# Mutational analysis of a nanobody against a DUF4325 domain-containing protein

The target was a DUF4325 domain-containing protein from an unclassified Pseudoalteromonas.

Target sequence, possibly a single domain of the protein: MFKKLSKDFSKIPFGRSKIDGKDNGTKFREVHLRKWVSDCLASDEHLELDLNDLDIPMTSSFMEESFGGLIRFGYVEKADLLRILKLKSDDMSYIYEINEYISNAIQDPSAIKYDM

Starting nanobody (VHH) sequence: QVQLQESGGGLVQAGGSLRLSCTVSGRNAPTFVTGWFRQAAGKGREFVAAMGRHQQPYYHTDSVKGRFTISKDSAKNTMYLQMNSLKPEDTAVYYCAHLESKQAKQMDNEHPNWGQGTQVTVSS

Predicted complex (target, then binder):
Amino acid sequence: MFKKLSKDFSKIPFGRSKIDGKDNGTKFREVHLRKWVSDCLASDEHLELDLNDLDIPMTSSFMEESFGGLIRFGYVEKADLLRILKLKSDDMSYIYEINEYISNAIQDPSAIKYDM
Amino acid sequence: QVQLQESGGGLVQAGGSLRLSCTVSGRNAPTFVTGWFRQAAGKGREFVAAMGRHQQPYYHTDSVKGRFTISKDSAKNTMYLQMNSLKPEDTAVYYCAHLESKQAKQMDNEHPNWGQGTQVTVSS
Repeated sequence: MFKKLSKDFSKIPFGRSKIDGKDNGTKFREVHLRKWVSDCLASDEHLELDLNDLDIPMTSSFMEESFGGLIRFGYVEKADLLRILKLKSDDMSYIYEINEYISNAIQDPSAIKYDM
Repeated sequence: QVQLQESGGGLVQAGGSLRLSCTVSGRNAPTFVTGWFRQAAGKGREFVAAMGRHQQPYYHTDSVKGRFTISKDSAKNTMYLQMNSLKPEDTAVYYCAHLESKQAKQMDNEHPNWGQGTQVTVSS
């Protein structure tokens, strides 16, 4: 499965919730990323996600809410996500940071889901 | 905490130019990504431009490409927005924002730190 953040979601992804912007990390996770991950797990294929060609620099809050949130809300196990997710970025620092959020995330039944 | 101070707004005729400044101070100020947003009367905030992690410029392509130039003086912790060929539709309050939050595993309040804003008014 091939997806491109700038085309399949937004050129200006920003923040965690609707108070930060329309194209926030909670929206990306709940409406798009969660389904893509679920479909790839069911079909035993990779999710190839291209992070290039954004109009805004990707923020730590967007990356953590989107990808760390997958683990925090129990949508996927960390090992499964790291196995299926293949990130493409000309800036490797985004790949390292996203993998760090996934690796350090812990499922939290008390976590608050923000408004989209 | 990070503190942001905007300056350089004002009244200008269409076709004119302005340079906005944003000085960032506080703990870890040199390590943060900073950018410009604007808010016209009765509208939501709109992304304008930012400096990325490697001091590369980003622009909201449809709104400002070719007219605005973002730059940074790292010695002064100051970001600049050079606005050329100004149009009445550029009239807005311009906000400097800190775009990087700290790594937020749980307790990040997640909102950008905003300055007070500087008014730009472009008359026809």

All structures and outcomes described here were predicted by computation, and none was tested experimentally.

## The start of CDR3 and position 53 of CDR2

Trial 1 made two mutations in the binder's CDR3 loop, S to D at position 101 and K to L at position 102 (numbered sequentially along the chain, not by an antibody scheme). In the predictions, this mutant looked like an improvement. Binder S101 had formed a hydrogen bond to the backbone of target S61, whereas D101 made no stable contact, and neither K102 nor L102 held on to the target. Binder V33 also lost its contact with target P57. These changes did not explain the gain, and neither mutation could be credited alone. Both were carried forward as the working design.

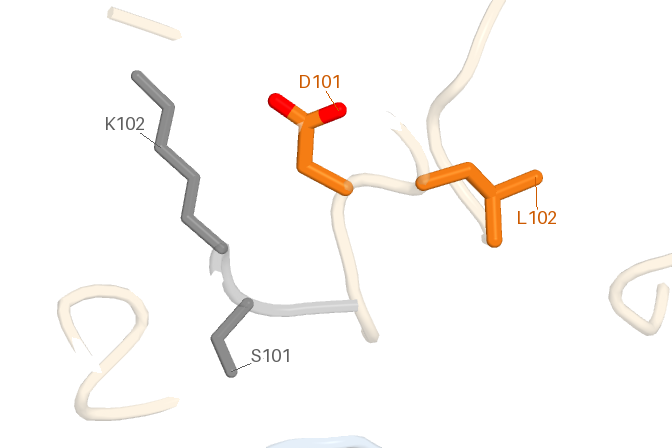
Binder mutations S to D at position 101 and K to L at position 102, with old side chains in gray and new ones in orange; target residues, blue in close-ups, were too distant to be drawn. Here and below, any dashes link polar atoms that lie close in one sampled model; the description keeps to bonds found in a majority of the models.

Trial 2 combined R to E at position 53 with Y to G at position 59, both in CDR2, and seemed to hurt predicted binding severely. Binder R53 had donated a hydrogen bond to target S93, lain against target Y94 and formed a salt bridge with target E97, while binder Y59 had only grazed target D55. The mutant could not be placed reliably on the target. A negative charge facing target E97 was a plausible cause, although the flexible glycine might also have unsettled the loop. The pair was discarded.

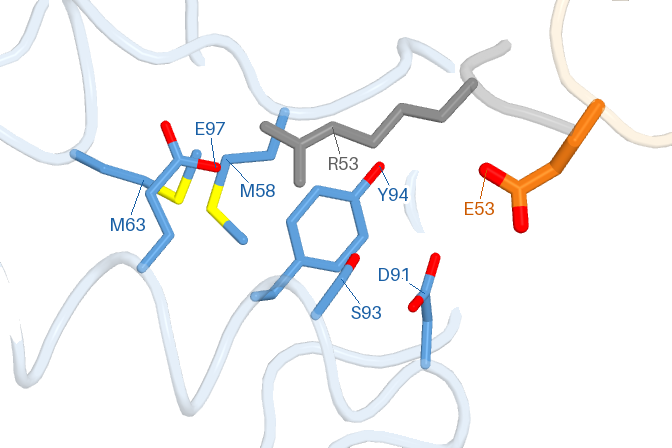
R to E at binder position 53, overlaid on the earlier pose near target D91, S93, Y94 and E97.

Trial 3 introduced R to L at position 53 alone, and the direction of predicted binding was steeply downward. No dependable model of the complex emerged. Leucine could in principle rest against target Y94, but it could supply neither the hydrogen bond to S93 nor the charge that complemented E97. Because a neutral replacement also fared poorly, the loss of arginine's own interactions probably mattered even without repulsion. R53 was retained.

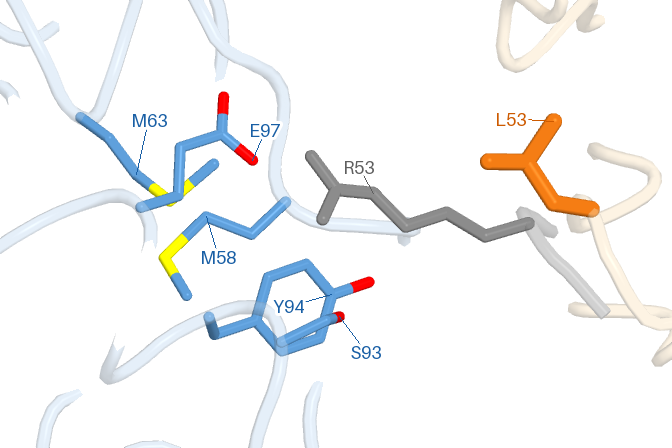
R to L at binder position 53, overlaid on the earlier pose near target M58, S93, Y94 and E97.

## CDR2 positions 52 and 58 and the end of CDR3

In trial 4, the mutant with Y to Q at position 58 of CDR2 looked like a large step backward in predicted binding. Binder Y58 had rested against target D55, I56 and P57, a stretch of loop, whereas Q58 found no lasting partner. The binder shifted, bringing its Y59 against target I56 and P57 and its L99 against target T59. It lost the hydrogen bonds from its H54 to target D91 and from its E100 to the backbone of target S60, along with the contact between its H60 and target I12. Aromatic rings stack well on proline, and a flexible, polar glutamine was probably a poor substitute. The working design kept Y58.

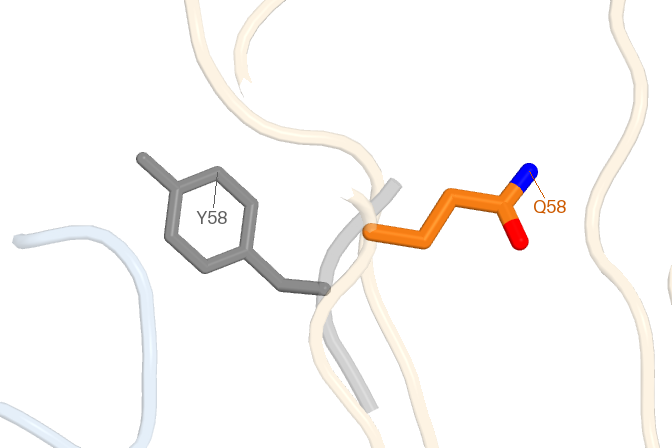
Y to Q at binder position 58, with the old binder overlaid on the new pose and no target residue near enough to be drawn.

Trial 5 paired Y to T at position 58 with H to Y at position 111, which appeared to weaken modelled binding greatly. Binder H111, in CDR3, had lain against target R16 and hydrogen-bonded to target D20. The mutant had no trustworthy pose, so its contacts were unknown. Threonine removed the ring that had covered target D55 to P57, and the longer tyrosine may have fitted poorly beside target D20, but the two effects could not be separated. Neither mutation was kept.

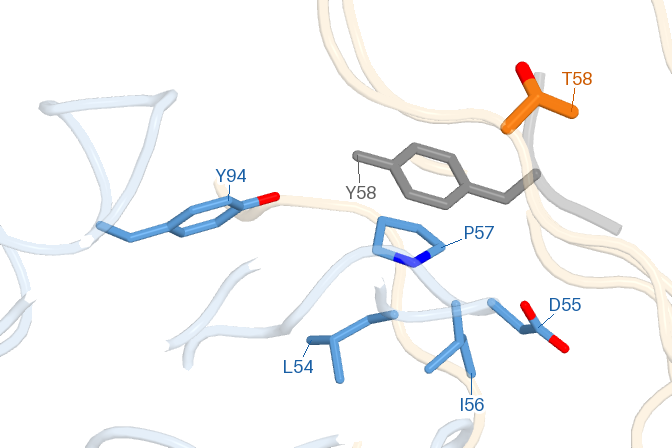
Y to T at binder position 58, overlaid on the earlier pose near target D55, I56 and P57.

For trial 6, G to A at position 52 and E to D at position 110 together sent predicted binding sharply downward. Binder G52, in CDR2, had lightly touched target P57, and binder E110, in CDR3, had made a backbone hydrogen bond with target R16. Although both mutations were chemically modest, the mutant's placement became uncertain. The added methyl group might have crowded the proline, or the shorter acidic side chain might have suited R16 less well. The working design was unchanged.

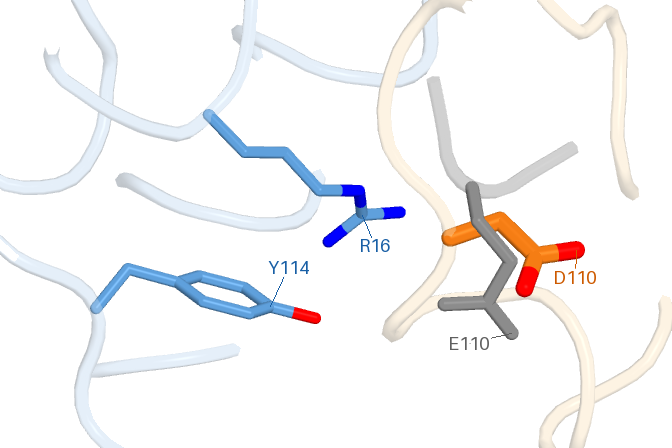
E to D at binder position 110, with target R16 and Y114.

The trial 7 mutant, G to I at position 52, looked like a major setback in the predictions. Where glycine had just reached target P57, isoleucine gave no credible bound arrangement. With no second mutation involved, the result suggested that this position either lacked room for a branched side chain or needed a backbone shape that glycine adopts most easily. G52 was retained.

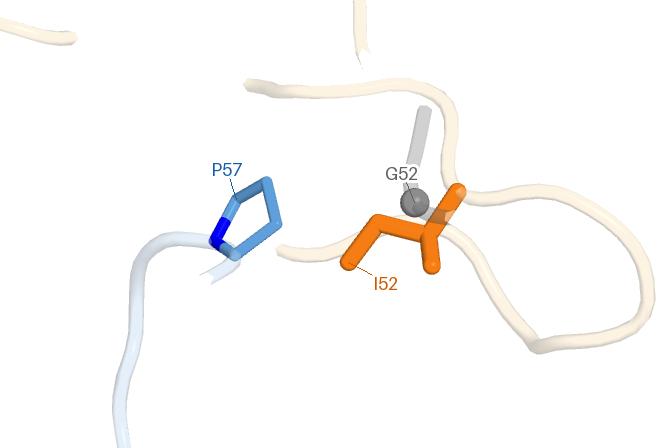
G to I at binder position 52, overlaid on the earlier pose beside target P57.

Trial 8, Y to H at position 58, seemed to do considerable harm to computed binding. Histidine did not maintain tyrosine's contacts with target D55, I56 and P57, and the binder moved. Its H60 left target I12, its E100 lost the hydrogen bond to the backbone of target S60, and its H111 lost the one to target D20. Aromatic character alone was apparently insufficient, perhaps because histidine's ring is smaller and more polar. The mutation was dropped.

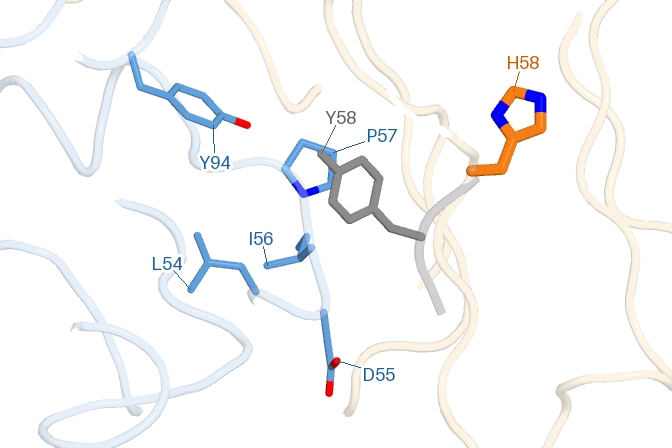
Y to H at binder position 58, with target L54, D55, I56, P57 and Y94.

With G to F at position 52, in trial 9, expected binding moved far downward. The light contact of glycine with target P57 gave way to a complex that could not be modelled with confidence. A flat ring thus fared like the branched isoleucine, consistent with a restriction on space or backbone shape at this position. The working design kept its glycine.

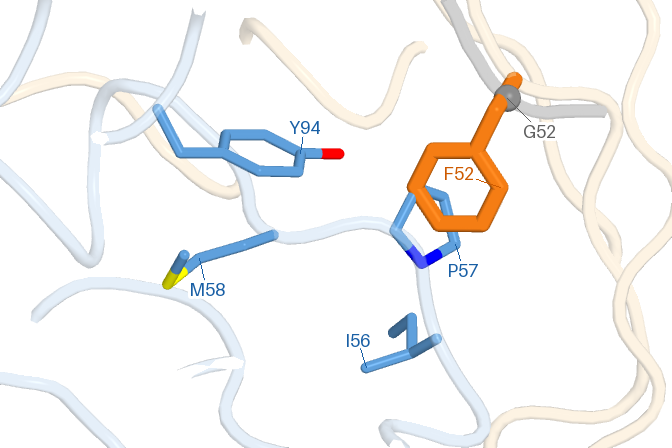
G to F at binder position 52, overlaid on the earlier pose near target I56, P57, M58 and Y94.

## The body of CDR3 and the CDR2 surface facing target P57

In trial 10, K to Y at position 105 of CDR3 looked essentially neutral for predicted binding. Neither the lysine nor the tyrosine engaged the target persistently, which probably explained why so different a side chain was tolerated. Binder P112 lost its contact with target D20 at no evident cost. The mutation was not carried forward.

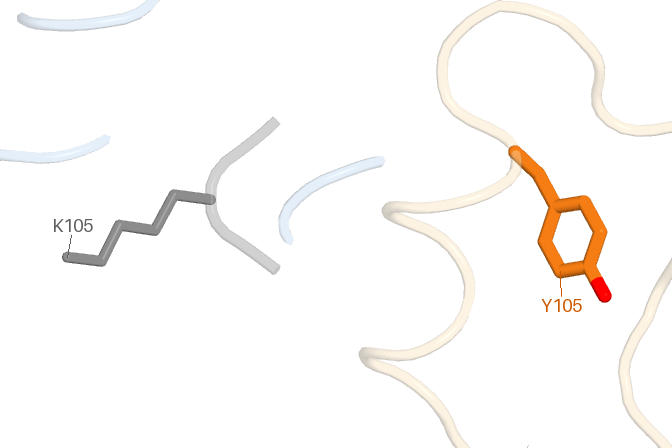
K to Y at binder position 105, with the old binder overlaid on the new pose and no target residue near enough to be drawn.

Trial 11 introduced Y to V at position 58, which appeared to impair predicted binding badly. Valine did not hold target D55, I56 and P57, and the contacts rearranged as they had with glutamine. Binder Y59 settled on target I56 and P57 and binder L99 on target T59, while binder H54, H60 and E100 lost their respective interactions with target D91, I12 and S60. A small hydrophobic side chain presumably lacked tyrosine's reach and breadth, and the neighbouring tyrosine did not compensate. Y58 stayed in place.

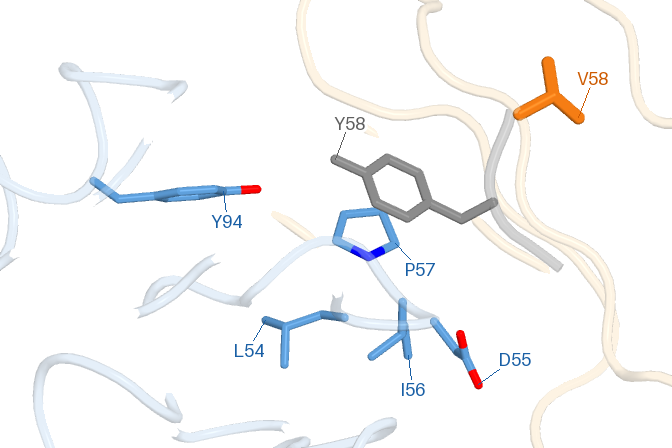
Y to V at binder position 58, with target L54, D55, I56, P57 and Y94.

Trial 12 changed N to Y at position 109 of CDR3, and the direction of predicted binding was upward. Binder N109 had only brushed target R16, and Y109 formed no stable contact with the target. The hydrogen bond from binder E100 to the backbone of target S60 disappeared, which suggested that it was dispensable. The contacts offered no reason for the gain, although an effect on the conformation of CDR3 was conceivable. Y109 joined D101 and L102 in the working design.

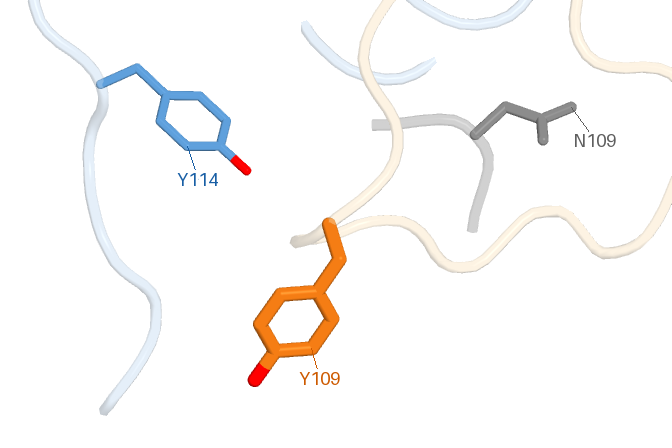
N to Y at binder position 109, with the old binder overlaid on the new pose near target Y114.

The trial 13 mutant carried Y to R at position 58 and Y to F at position 59, and in the predictions it looked far poorer than the updated working design. No reliable pose was obtained. The mutation at position 59 removed only a hydroxyl group from a residue in marginal contact with target D55, whereas that at position 58 replaced the ring lying on target D55, I56 and P57 with a flexible, charged chain. Earlier single mutations made position 58 the likelier cause, though this trial did not isolate it. Both were discarded.

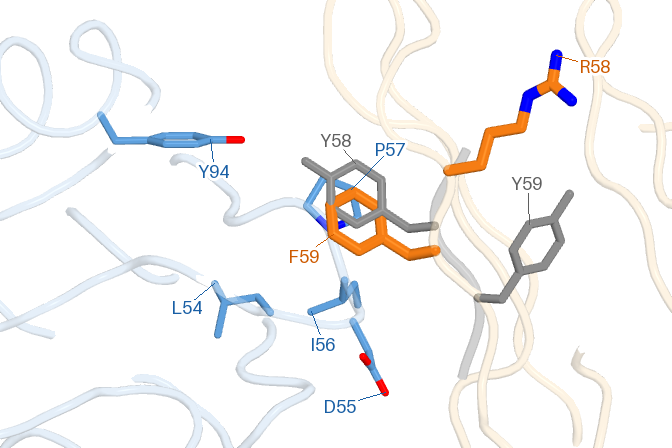
Y to R at binder position 58 and Y to F at position 59, overlaid on the earlier pose near target D55, I56 and P57.

Trial 14, D to N at position 101, seemed to leave modelled binding about where it was. In the working design, binder D101 lay just within reach of target S60, and N101 made no lasting contact. Since asparagine preserves the shape of aspartate without its charge, a negative charge at this position appeared unnecessary. D101 nevertheless remained.

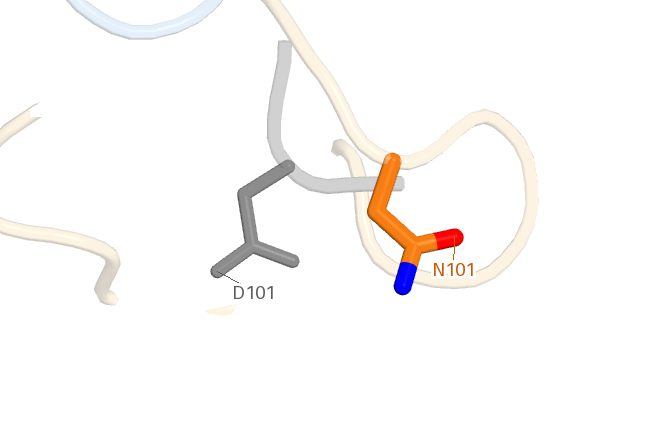
D to N at binder position 101, with no target residue near enough to be drawn.

Trial 15 repeated G to F at position 52, now in the presence of Y109, and predicted binding turned steeply downward. Glycine had still been in slight contact with target P57, and the phenylalanine mutant again lacked a convincing position on the target. The change in CDR3 had evidently not relieved the restriction in CDR2, and the mutation was rejected.

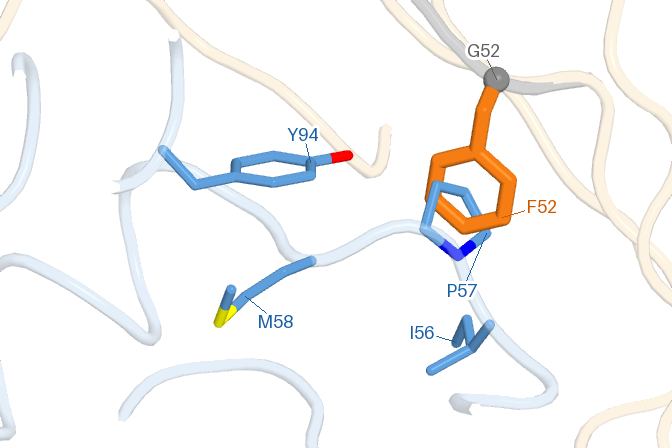
G to F at position 52 of the Y109-containing binder, overlaid on the earlier pose near target I56, P57, M58 and Y94.

In trial 16, the mutant with Y to T at position 58 and M to S at position 107 looked like a substantial step backward in computed binding. T58 did not keep tyrosine's contacts with target D55, I56 and P57, and in CDR3 the short S107 lost methionine's contact with target E64. The binder shifted so that its Y59 lay on target D55, I56 and P57, and its H54 no longer hydrogen-bonded to target D91. This resembled the glutamine and valine mutants at position 58, although the loss of methionine may have contributed. Neither mutation was adopted.

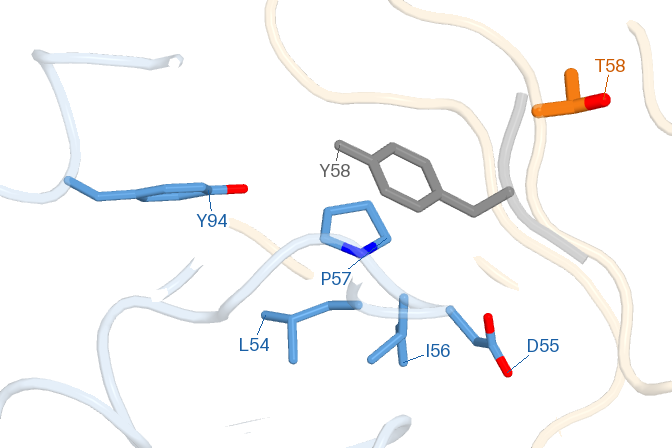
Y to T at binder position 58, with target L54, D55, I56, P57 and Y94.

## The interface as a whole

The best design overall was that of trial 12, which carried S to D at position 101, K to L at position 102 and N to Y at position 109. It was predicted to bind better than the starting nanobody, and its interface was modelled with moderate confidence.

Final sequence: QVQLQESGGGLVQAGGSLRLSCTVSGRNAPTFVTGWFRQAAGKGREFVAAMGRHQQPYYHTDSVKGRFTISKDSAKNTMYLQMNSLKPEDTAVYYCAHLEDLQAKQMDYEHPNWGQGTQVTVSS

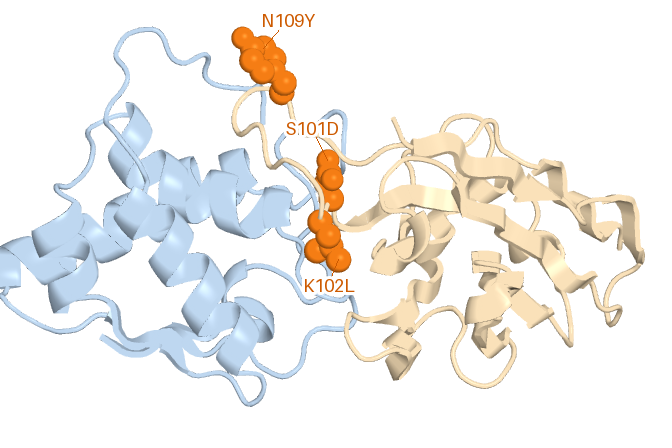
The whole final complex, with the target in pale blue, the binder in pale orange and the side chains that differ from the start as orange spheres.

The predictions favored a binder that preserved the CDR2 surface. Position 58 called for tyrosine, whose broad ring covered target D55, I56 and P57, and position 52 for glycine beside that proline. Position 53 called for the long, positively charged arginine, which reached target S93, Y94 and E97.

Other binder residues supported the modelled interface but were never mutated individually. F37, L99, P112 and W114 formed a hydrophobic cluster around target F14, while binder F47, A50, H60 and M107 lay against target I56, P57, I12 and E64, respectively. Binder H54, T61 and H111 hydrogen-bonded to target D91, D55 and D20, respectively, and binder E110 formed a salt bridge with target R16.

The predicted gains arose at CDR3 positions with little direct target contact, for reasons that remained unclear. The predictions therefore favored D or N at position 101 together with L102 and Y109, and argued against adding bulk at position 52, removing the arginine at position 53, or placing a smaller or non-aromatic side chain at position 58.